Biochemist: The most distinctive residue at this site is a cysteine, the one that opens the classic heme-attachment motif of our target, cytochrome c from Tautonia.

The target reads: MRRSIPAATLATLALAMPLAARPRSGDDPPPIKQIMETLNKGPDSLTAAIGRNLDKSDPDWVALGEQCREYEANVEQLGRNVPPRGEPASWSRLTTAYLGNARALSAAVKAQDRQAALAAHGKIEQACARCHVNHKP

The starting minibinder reads: MVDIESMSFDELMSYMKRRFSRIAERNPRDVAEAFLEIVFESDFSDEELIERLERIAEENGDEFLALMARYMRRSPRARRILRLVAIQYYP

Predicted structure:
Amino acid sequence: MRRSIPAATLATLALAMPLAARPRSGDDPPPIKQIMETLNKGPDSLTAAIGRNLDKSDPDWVALGEQCREYEANVEQLGRNVPPRGEPASWSRLTTAYLGNARALSAAVKAQDRQAALAAHGKIEQACARCHVNHKP
Amino acid sequence: MVDIESMSFDELMSYMKRRFSRIAERNPRDVAEAFLEIVFESDFSDEELIERLERIAEENGDEFLALMARYMRRSPRARRILRLVAIQYYP
């Protein structure tokens, strides 16, 4: 047995602080990389899932609505991030425009307008390079 | 040629991925980069996209690039799916 003061005394002080899980910082958006992976990476990404659903002659409008809601939420969180490089004003303009395009897609899906939804989805797909040239590390 | 309109979304996605990989392997890097840039350019209409792809195919004499440009001209569906494929390579 050691003659030193029992570690239990120090552990008791630590236990006096509430160990209830502090909520993660709900104010911080997810990292940009995680958002981009959710939106665009692989066949299960939101962009691909929406495209797959719109490819049907009779889309599943309920599932599309949910996919577009999740898409829009992720785009909104993207704009809350600090750009990893480039001008903050450019980032604000480009992410605001991106969110506008996501909302146009949502509106077309709510209207069950497949052609308008395809057009809005296509416009989103065409906009990637301009943002990446200015802001991707 | 191959009837791409009879393919499912996932079949056509896979087909276009294989085609793009062959184009990128067979051509100089700047040709592959020009192809991606044309696909992603937000100011191009679909007709401008198609015309630029056809010009690149003609200038390089590449049969796979020419075939891809023909699919793009004939199929709005193929245009949409090509853009999704390009996203996988670009981001």

How do they meet?

Structural biologist: Bear in mind that every structure and binding outcome here is computed, and none is measured. The binder's fifth helix lies across the target's Asn40, Thr47, Glu125 and that cysteine, Cys128. Its first helix meets the target's Arg52 and Asp55, and a loop reaches the target's Gln126, Ala129 and Arg130.

Biochemist: With the starting design as the current lead, do proline in place of the binder's Ser75 and methionine in place of Tyr90 make it better or worse?

Structural biologist: Far worse, by prediction. Ser75 has no stable contact, Tyr90 only grazes the target's His132 and Lys136, and the mutant cannot be placed reliably. Proline may distort the loop before the fifth helix, but the replacements aren't separated.

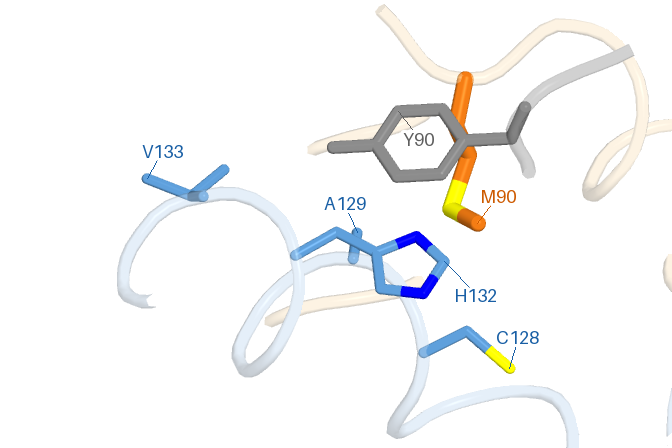
Methionine in place of Tyr90 near the target's Cys128, Ala129 and His132, with the old side chain gray, the new one orange and target residues blue. Each close-up shows one of several predicted models, with close polar atoms joined by dashes; a bond that most other predictions lack is treated as absent in the text.

Biochemist: Which way does binding move with that same methionine and serine in place of Glu41?

Structural biologist: It is predicted to stay put, so neither is kept. Met90 settles against the target's Cys128, Ala129 and His132, and Ser41, unlike the glutamate, hydrogen-bonds through its backbone to the target's Gln126. However, the binder's Gln88 loses the target's Gly42. Methionine seems tolerable, which casts suspicion on the earlier proline.

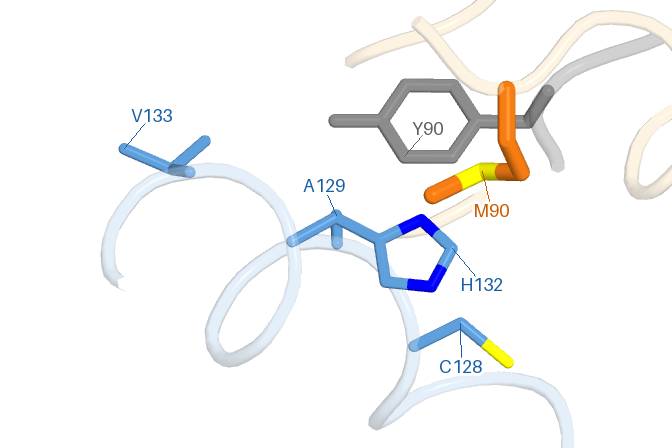
Methionine in place of Tyr90, beside the target's Cys128, Ala129, His132 and Val133.

Biochemist: What would you expect from glycine in place of Asp10 and aspartate in place of Glu41?

Structural biologist: Expect much weaker binding. Gly10 gives up a salt bridge to the target's Arg52, while Asp41 merely brushes the target's Gln126 and Arg130. The binder's Asp46 gains a hydrogen bond to that glutamine, but the lost charge pair, plus a flexible glycine within a helix, may outweigh it.

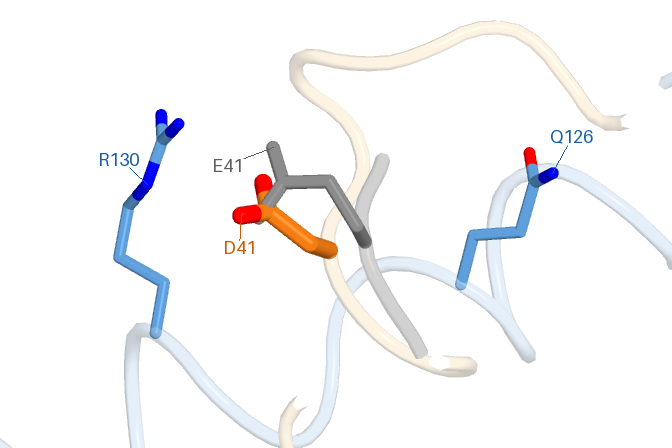
Aspartate in place of Glu41, near the target's Gln126 and Arg130.

Biochemist: Rate tyrosine in place of Met13 and arginine in place of Glu25 for affinity.

Structural biologist: Positive, the prediction says, and this becomes the current lead. Met13 has no lasting contact, whereas Tyr13 rests on the target's Pro43, and aromatic rings suit proline's flat face. The binder's Leu84 also gains the target's Ala48. Position 25 stays off the interface, though an indirect contribution is possible.

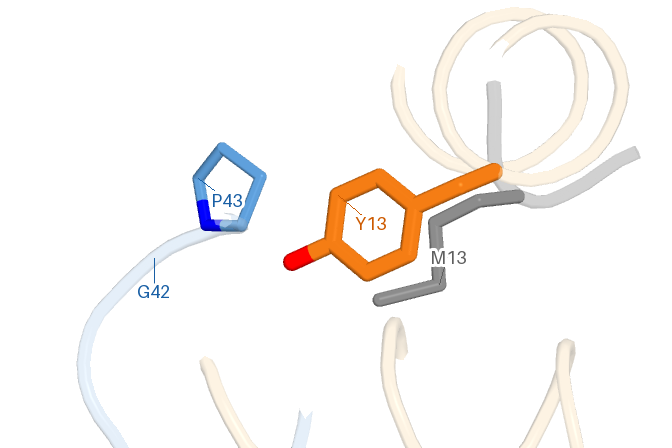
Tyrosine in place of Met13, beside the target's Gly42 and Pro43.

Biochemist: Would binding suffer with isoleucine in place of Asp43 and asparagine in place of Arg83?

Structural biologist: Yes, predicted binding suffers badly. Isoleucine cannot keep Asp43's salt bridge to the target's Arg130. Arg83 lies along the target's Glu125 and Gln126, while the shorter, neutral asparagine reaches only the glutamate. Either loss could matter.

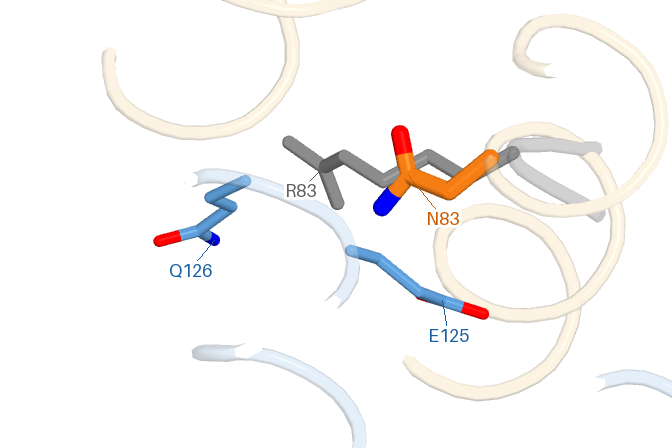
Asparagine in place of Arg83, beside the target's Glu125 and Gln126.

Biochemist: Is the binder better or worse with glutamine in place of Leu36 and aspartate in place of Gln88?

Structural biologist: Better, as modelled, so both enter the current lead. Position 36 has no regular contact either way. Gln88 hydrogen-bonds to the target's backbone at Asn40 and Gly42, and Asp88 keeps only the latter bond. The binder's Glu41 gains a backbone-to-backbone bond with the target's Gln126, but these contacts don't clearly explain the improvement.

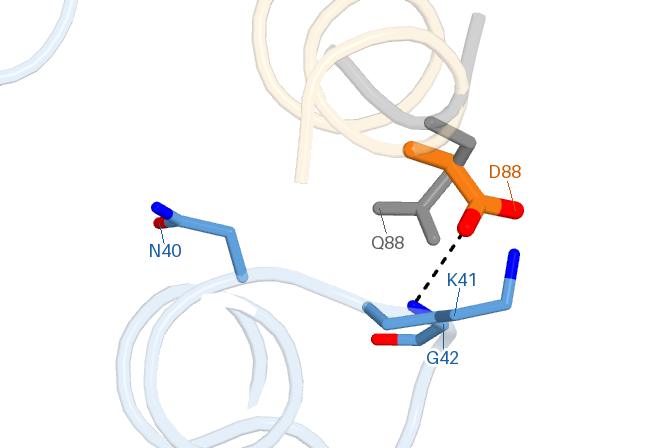
Aspartate in place of Gln88, beside the target's Asn40, Lys41 and Gly42.

Biochemist: Where do serine in place of Phe9 and leucine in place of Arg83 take binding?

Structural biologist: Steeply downward in the prediction, with no trustworthy arrangement of the complex. In the current lead, Phe9 covers the target's Gly51, Arg52 and Asp55, and Arg83 touches the target's Gln126. Glycine leaves room for a ring that serine probably cannot fill, though losing the arginine may also hurt.

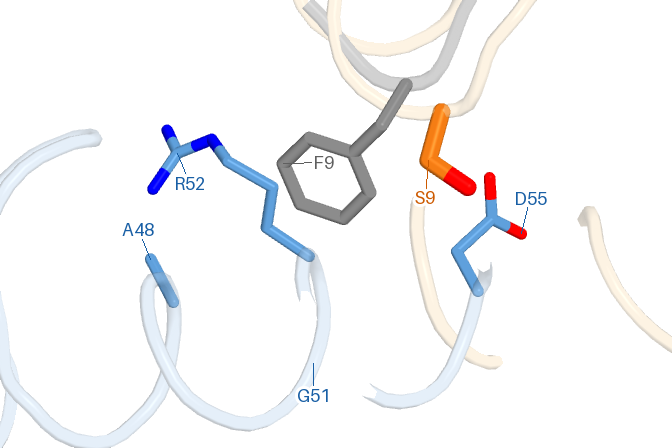
Serine in place of Phe9, overlaid on the current lead's pose near the target's Gly51, Arg52 and Asp55.

Biochemist: What should I expect from asparagine in place of Asp10 and glutamine in place of Arg77?

Structural biologist: Expect far weaker binding, with the binder's position left uncertain. Asp10 pairs with the target's Arg52, and Arg77 with the target's Asp55. Amides can hydrogen-bond but carry no charge, so I infer that at least one of these salt bridges is important.

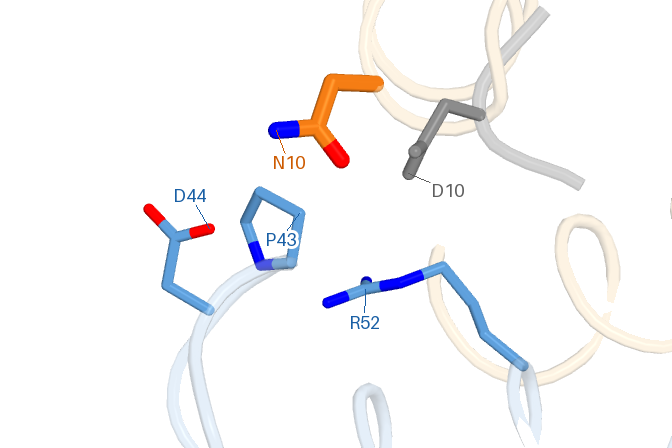
Asparagine in place of Asp10, with the target's Pro43, Asp44 and Arg52.

Biochemist: How do you rate glutamine in place of Phe9 with asparagine in place of Tyr13?

Structural biologist: Strongly negative for predicted affinity, and again no dependable pose emerges. Polar amides replace the rings that cover the target's Gly51 and Pro43. Both mutants lacking Phe9 fare badly, which suggests its nonpolar bulk matters, although neither isolates it.

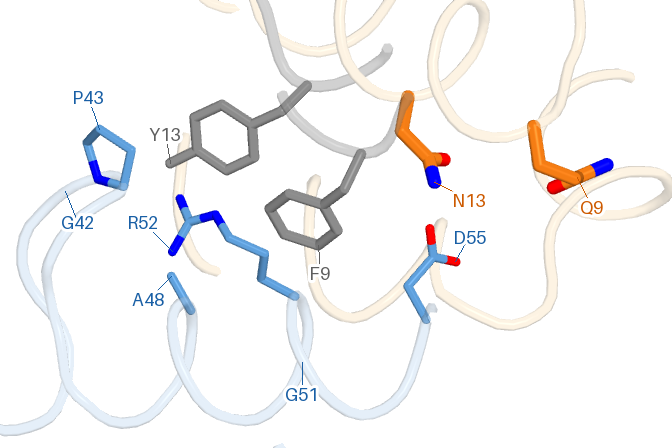
Glutamine in place of Phe9 and asparagine in place of Tyr13, overlaid on the current lead's pose near the target's Pro43, Gly51 and Arg52.

Biochemist: Does binding suffer with methionine in place of Tyr90 and valine in place of Pro91?

Structural biologist: No, it is predicted to improve, and this is now the current lead. Tyr90 only skims the target's His132. Flexible Met90 fits against that histidine and Ala129, and its backbone bonds to the target's Lys136. Pro91 touches the target's Lys41, while Val91 also reaches Met36, Glu37 and Asn40. Broader nonpolar coverage plausibly helps, and the pair shares the credit.

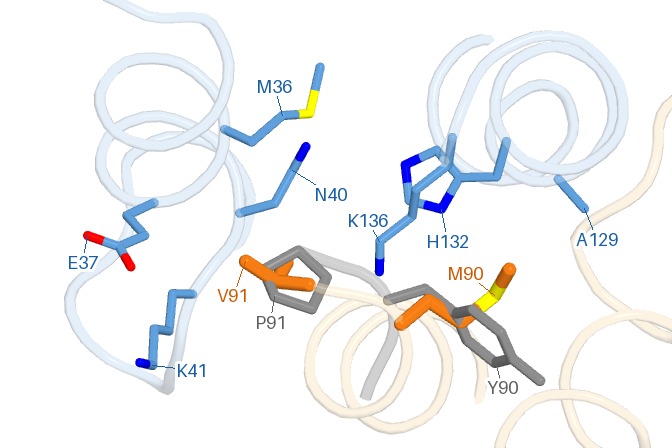
Methionine in place of Tyr90 and valine in place of Pro91, among the target's Met36, Asn40, Lys41, Ala129 and His132.

Biochemist: Do leucine in place of Phe40 and serine in place of Glu41 give a better or worse binder?

Structural biologist: A worse one, computationally. In the current lead, Phe40 covers the target's Ala129, Arg130 and Val133, and the binder's backbone from Val39 to Glu41 hydrogen-bonds to the target's Gln126, Cys128, Ala129 and Arg130. Leu40 and Ser41 make only glancing contact, and Val39's bonds vanish. The loop seems to loosen, despite the binder's Asp43 regaining its salt bridge to that arginine.

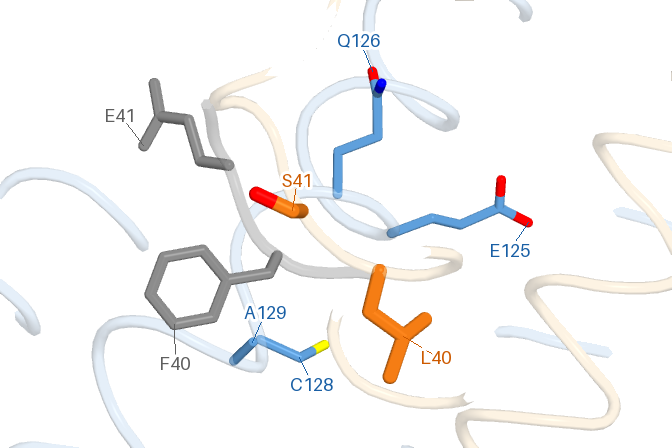
Leucine in place of Phe40 and serine in place of Glu41 near the target's Gln126, Cys128 and Ala129, with the current lead overlaid on the mutant's pose.

Biochemist: And the direction for that leucine with glutamate in place of Asn27?

Structural biologist: Downward, as predicted binding goes. Position 27 stays clear of the target. Leu40 keeps only the target's Ala129, and the binder's Val39 loses its bond to the target's Cys128. Leucine is hydrophobic too, so the ring's breadth is probably what is missed.

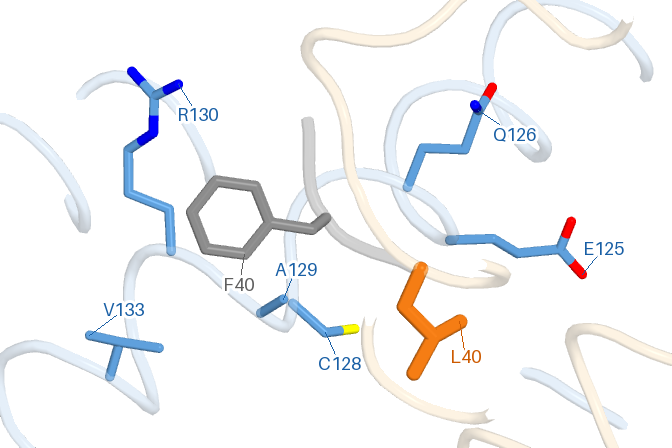
Leucine in place of Phe40, near the target's Ala129, Arg130 and Val133.

Biochemist: What do you expect from glutamine in place of Glu37 and serine in place of Glu41?

Structural biologist: Expect weaker binding. Position 37 makes no contact before or after. Ser41 loses the backbone bonds to the target's Gln126 and Arg130, and the binder's Val39 loses its own. Serine appeared harmless earlier, perhaps because that lead had no such network to disturb.

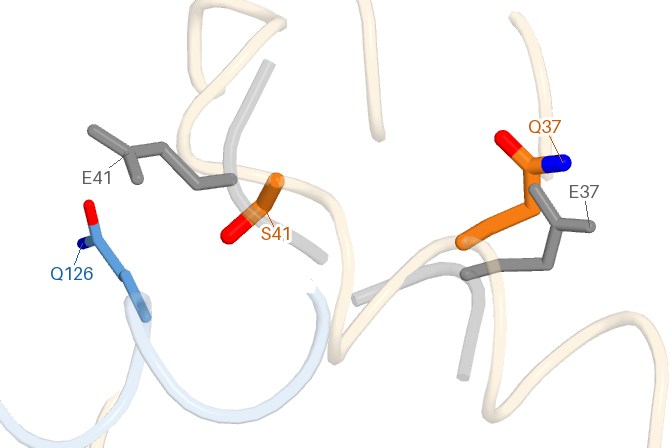
Serine in place of Glu41 and glutamine in place of Glu37, with the target's Gln126 and the current lead overlaid on the mutant's pose.

Biochemist: Positive, negative or null for leucine in place of Phe40 with phenylalanine in place of Met90?

Structural biologist: Negative, by prediction. Phe90 reproduces methionine's contacts, while Leu40 loses the target's Val133 and the backbone bond to Gln126. Every mutant with this leucine slips, which makes it the likelier cause.

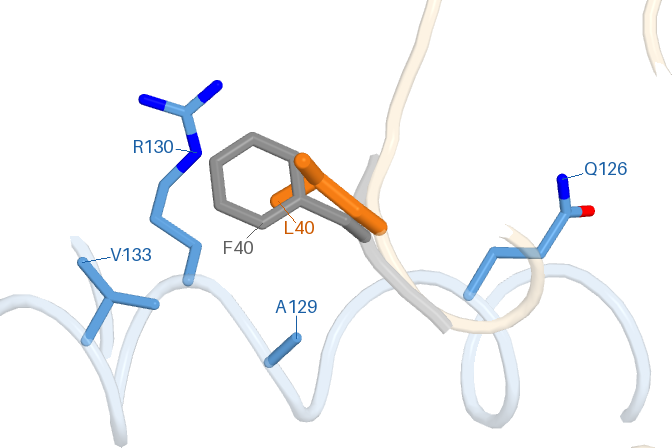
Leucine in place of Phe40, with the target's Gln126, Ala129, Arg130 and Val133.

Biochemist: Would isoleucine in place of Phe40 and glutamate in place of Leu84 harm binding?

Structural biologist: Yes, severely in the prediction, which finds no convincing placement. Leu84 nestles against the target's Thr47, Ala48 and Glu125, so glutamate there would probably bury a negative charge beside another. Isoleucine also removes the ring at position 40.

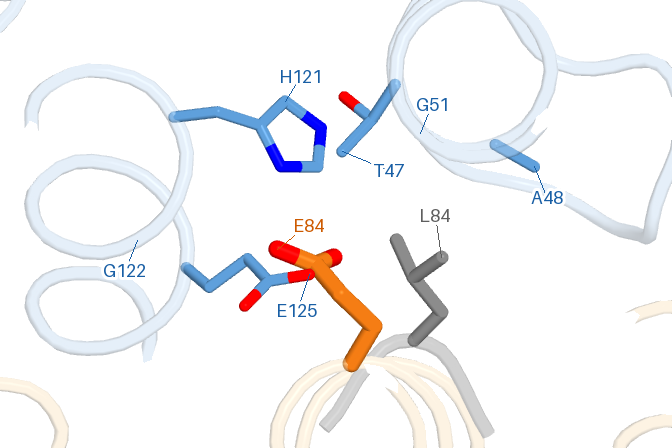
Glutamate in place of Leu84, overlaid on the current lead's pose near the target's Thr47, Ala48 and Glu125.

Biochemist: Better or worse with arginine in place of Ile87 and tryptophan in place of Val91?

Structural biologist: Much worse, as computed. Arg87 gains a salt bridge and a hydrogen bond with the target's Glu125, but loses Ile87's contact with the target's Cys128. Trp91 touches the same residues as valine. The binder's Val39 loses its backbone bonds, so the added bulk may pry the loop away.

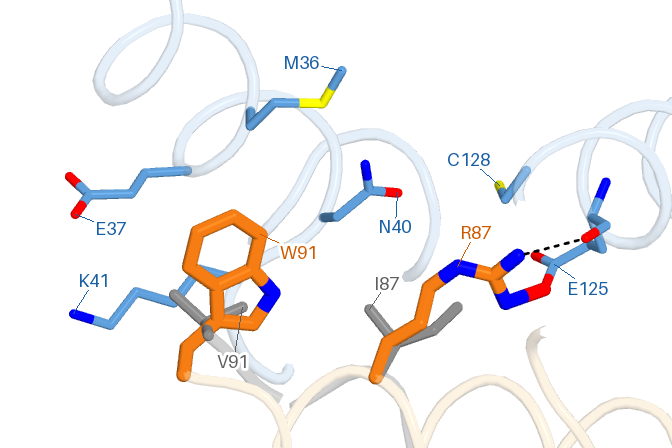
Arginine in place of Ile87 and tryptophan in place of Val91 near the target's Met36, Asn40, Glu125 and Cys128, with the current lead overlaid on the mutant's pose.

Biochemist: How does binding move with asparagine in place of Glu41 and lysine in place of Arg77?

Structural biologist: Sharply downward, according to the prediction. Lys77 preserves the salt bridge to the target's Asp55, and the binder's Tyr13 gains a bond to the target's Gly42. But Asn41 loses hold of the target, and the backbone bonds of the binder's Val39 and Phe40 go too. The loop looks like the main casualty.

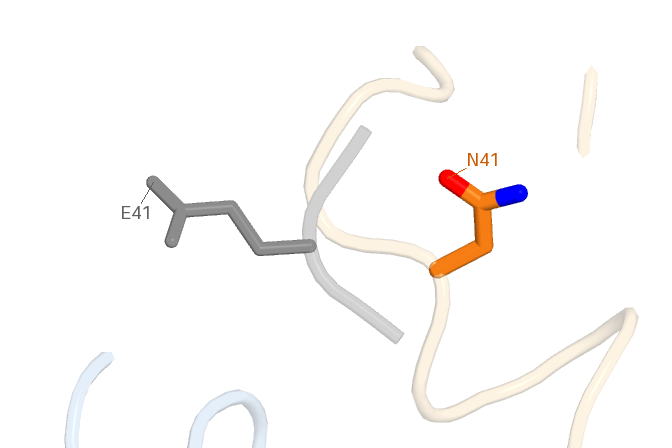
Asparagine in place of Glu41, with the current lead overlaid on the mutant's pose and no target residue near enough to draw.

Biochemist: What would you expect of glutamate in place of Gln36 and threonine in place of Arg83?

Structural biologist: Expect a large loss of binding. Gln36 touches the target's Ala129 in the current lead, and glutamate doesn't. Thr83 keeps the target's Glu125 but loses Gln126, as asparagine did, and the binder's Val39 and Phe40 shed their backbone bonds. Arginine's reach may matter, though it is never replaced alone.

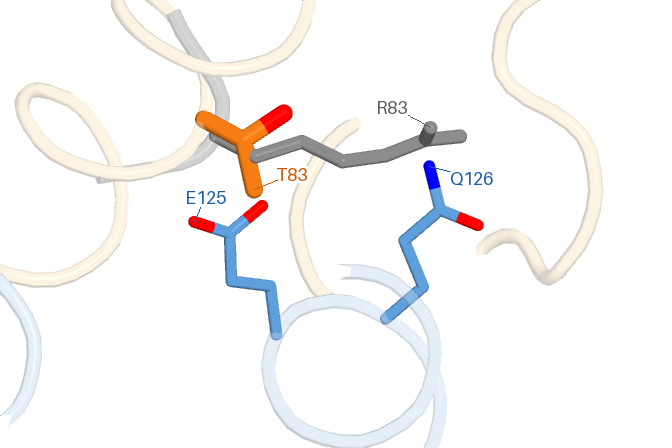
Threonine in place of Arg83, beside the target's Glu125 and Gln126.

Biochemist: Rate serine in place of Asp46 with leucine in place of Ile87.

Structural biologist: Negative for predicted affinity. Ser46 drops a faint contact with the target's Gln126, and Leu87 trades the target's Glu125 for Thr47. The binder's Arg83 gains a salt bridge to that glutamate, yet the backbone bonds of Val39 and Phe40 disappear. Even a change in branching may shift the fit.

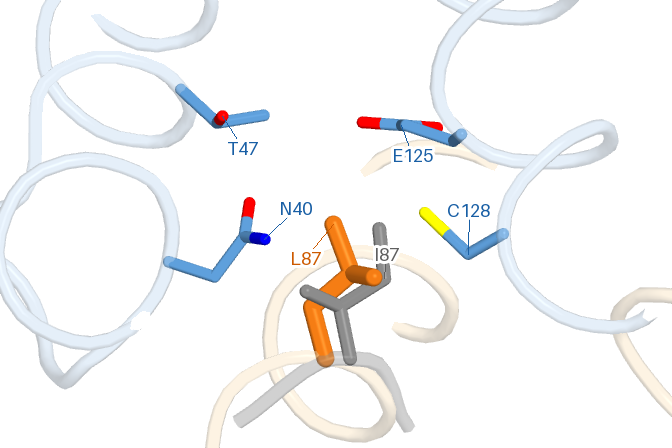
Leucine in place of Ile87, among the target's Asn40, Thr47, Glu125 and Cys128.

Biochemist: So which design comes out on top?

Structural biologist: The current lead, carrying Tyr13, Arg25, Gln36, Asp88, Met90 and Val91. It is predicted to bind far better than the start, with a confidently modelled interface.

Its sequence is: MVDIESMSFDELYSYMKRRFSRIARRNPRDVAEAFQEIVFESDFSDEELIERLERIAEENGDEFLALMARYMRRSPRARRILRLVAIDYMV

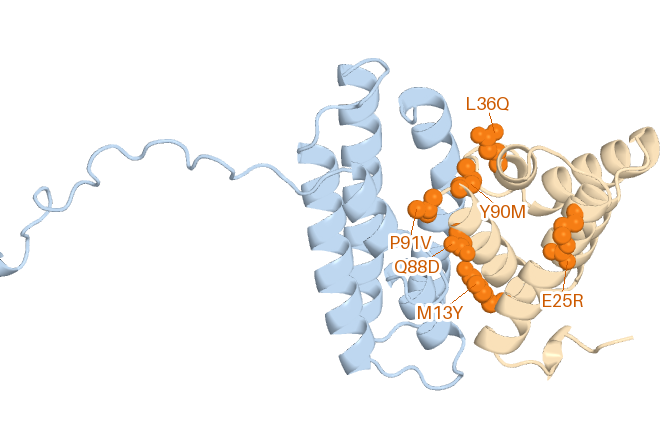
The whole final complex, with the target pale blue, the binder pale orange and side chains that differ from the start as orange spheres.

Biochemist: What does this target want from a binder?

Structural biologist: With the caution that replacements always come in pairs, the predictions favor aromatic rings at binder positions 9, 13 and 40, over the target's Gly51, Pro43 and Ala129 to Val133. They favor an acid at 10 for the target's Arg52, a base at 77 for its Asp55, and a long arginine at 83 along its Glu125 and Gln126.

The binder's far end does best with nonpolar leucine at 84, isoleucine at 87, methionine at 90 and valine at 91, plus aspartate at 88 bonding to the target's Gly42. Glutamine at 36 and glutamate at 41 go with a loop whose backbone bonds to the target around Cys128.

The predictions argue against shrinking those rings, removing the charges at 10 and 77, putting charge at 84 or 87, and adding proline just before the fifth helix. A new salt bridge does not appear to repay a loosened loop.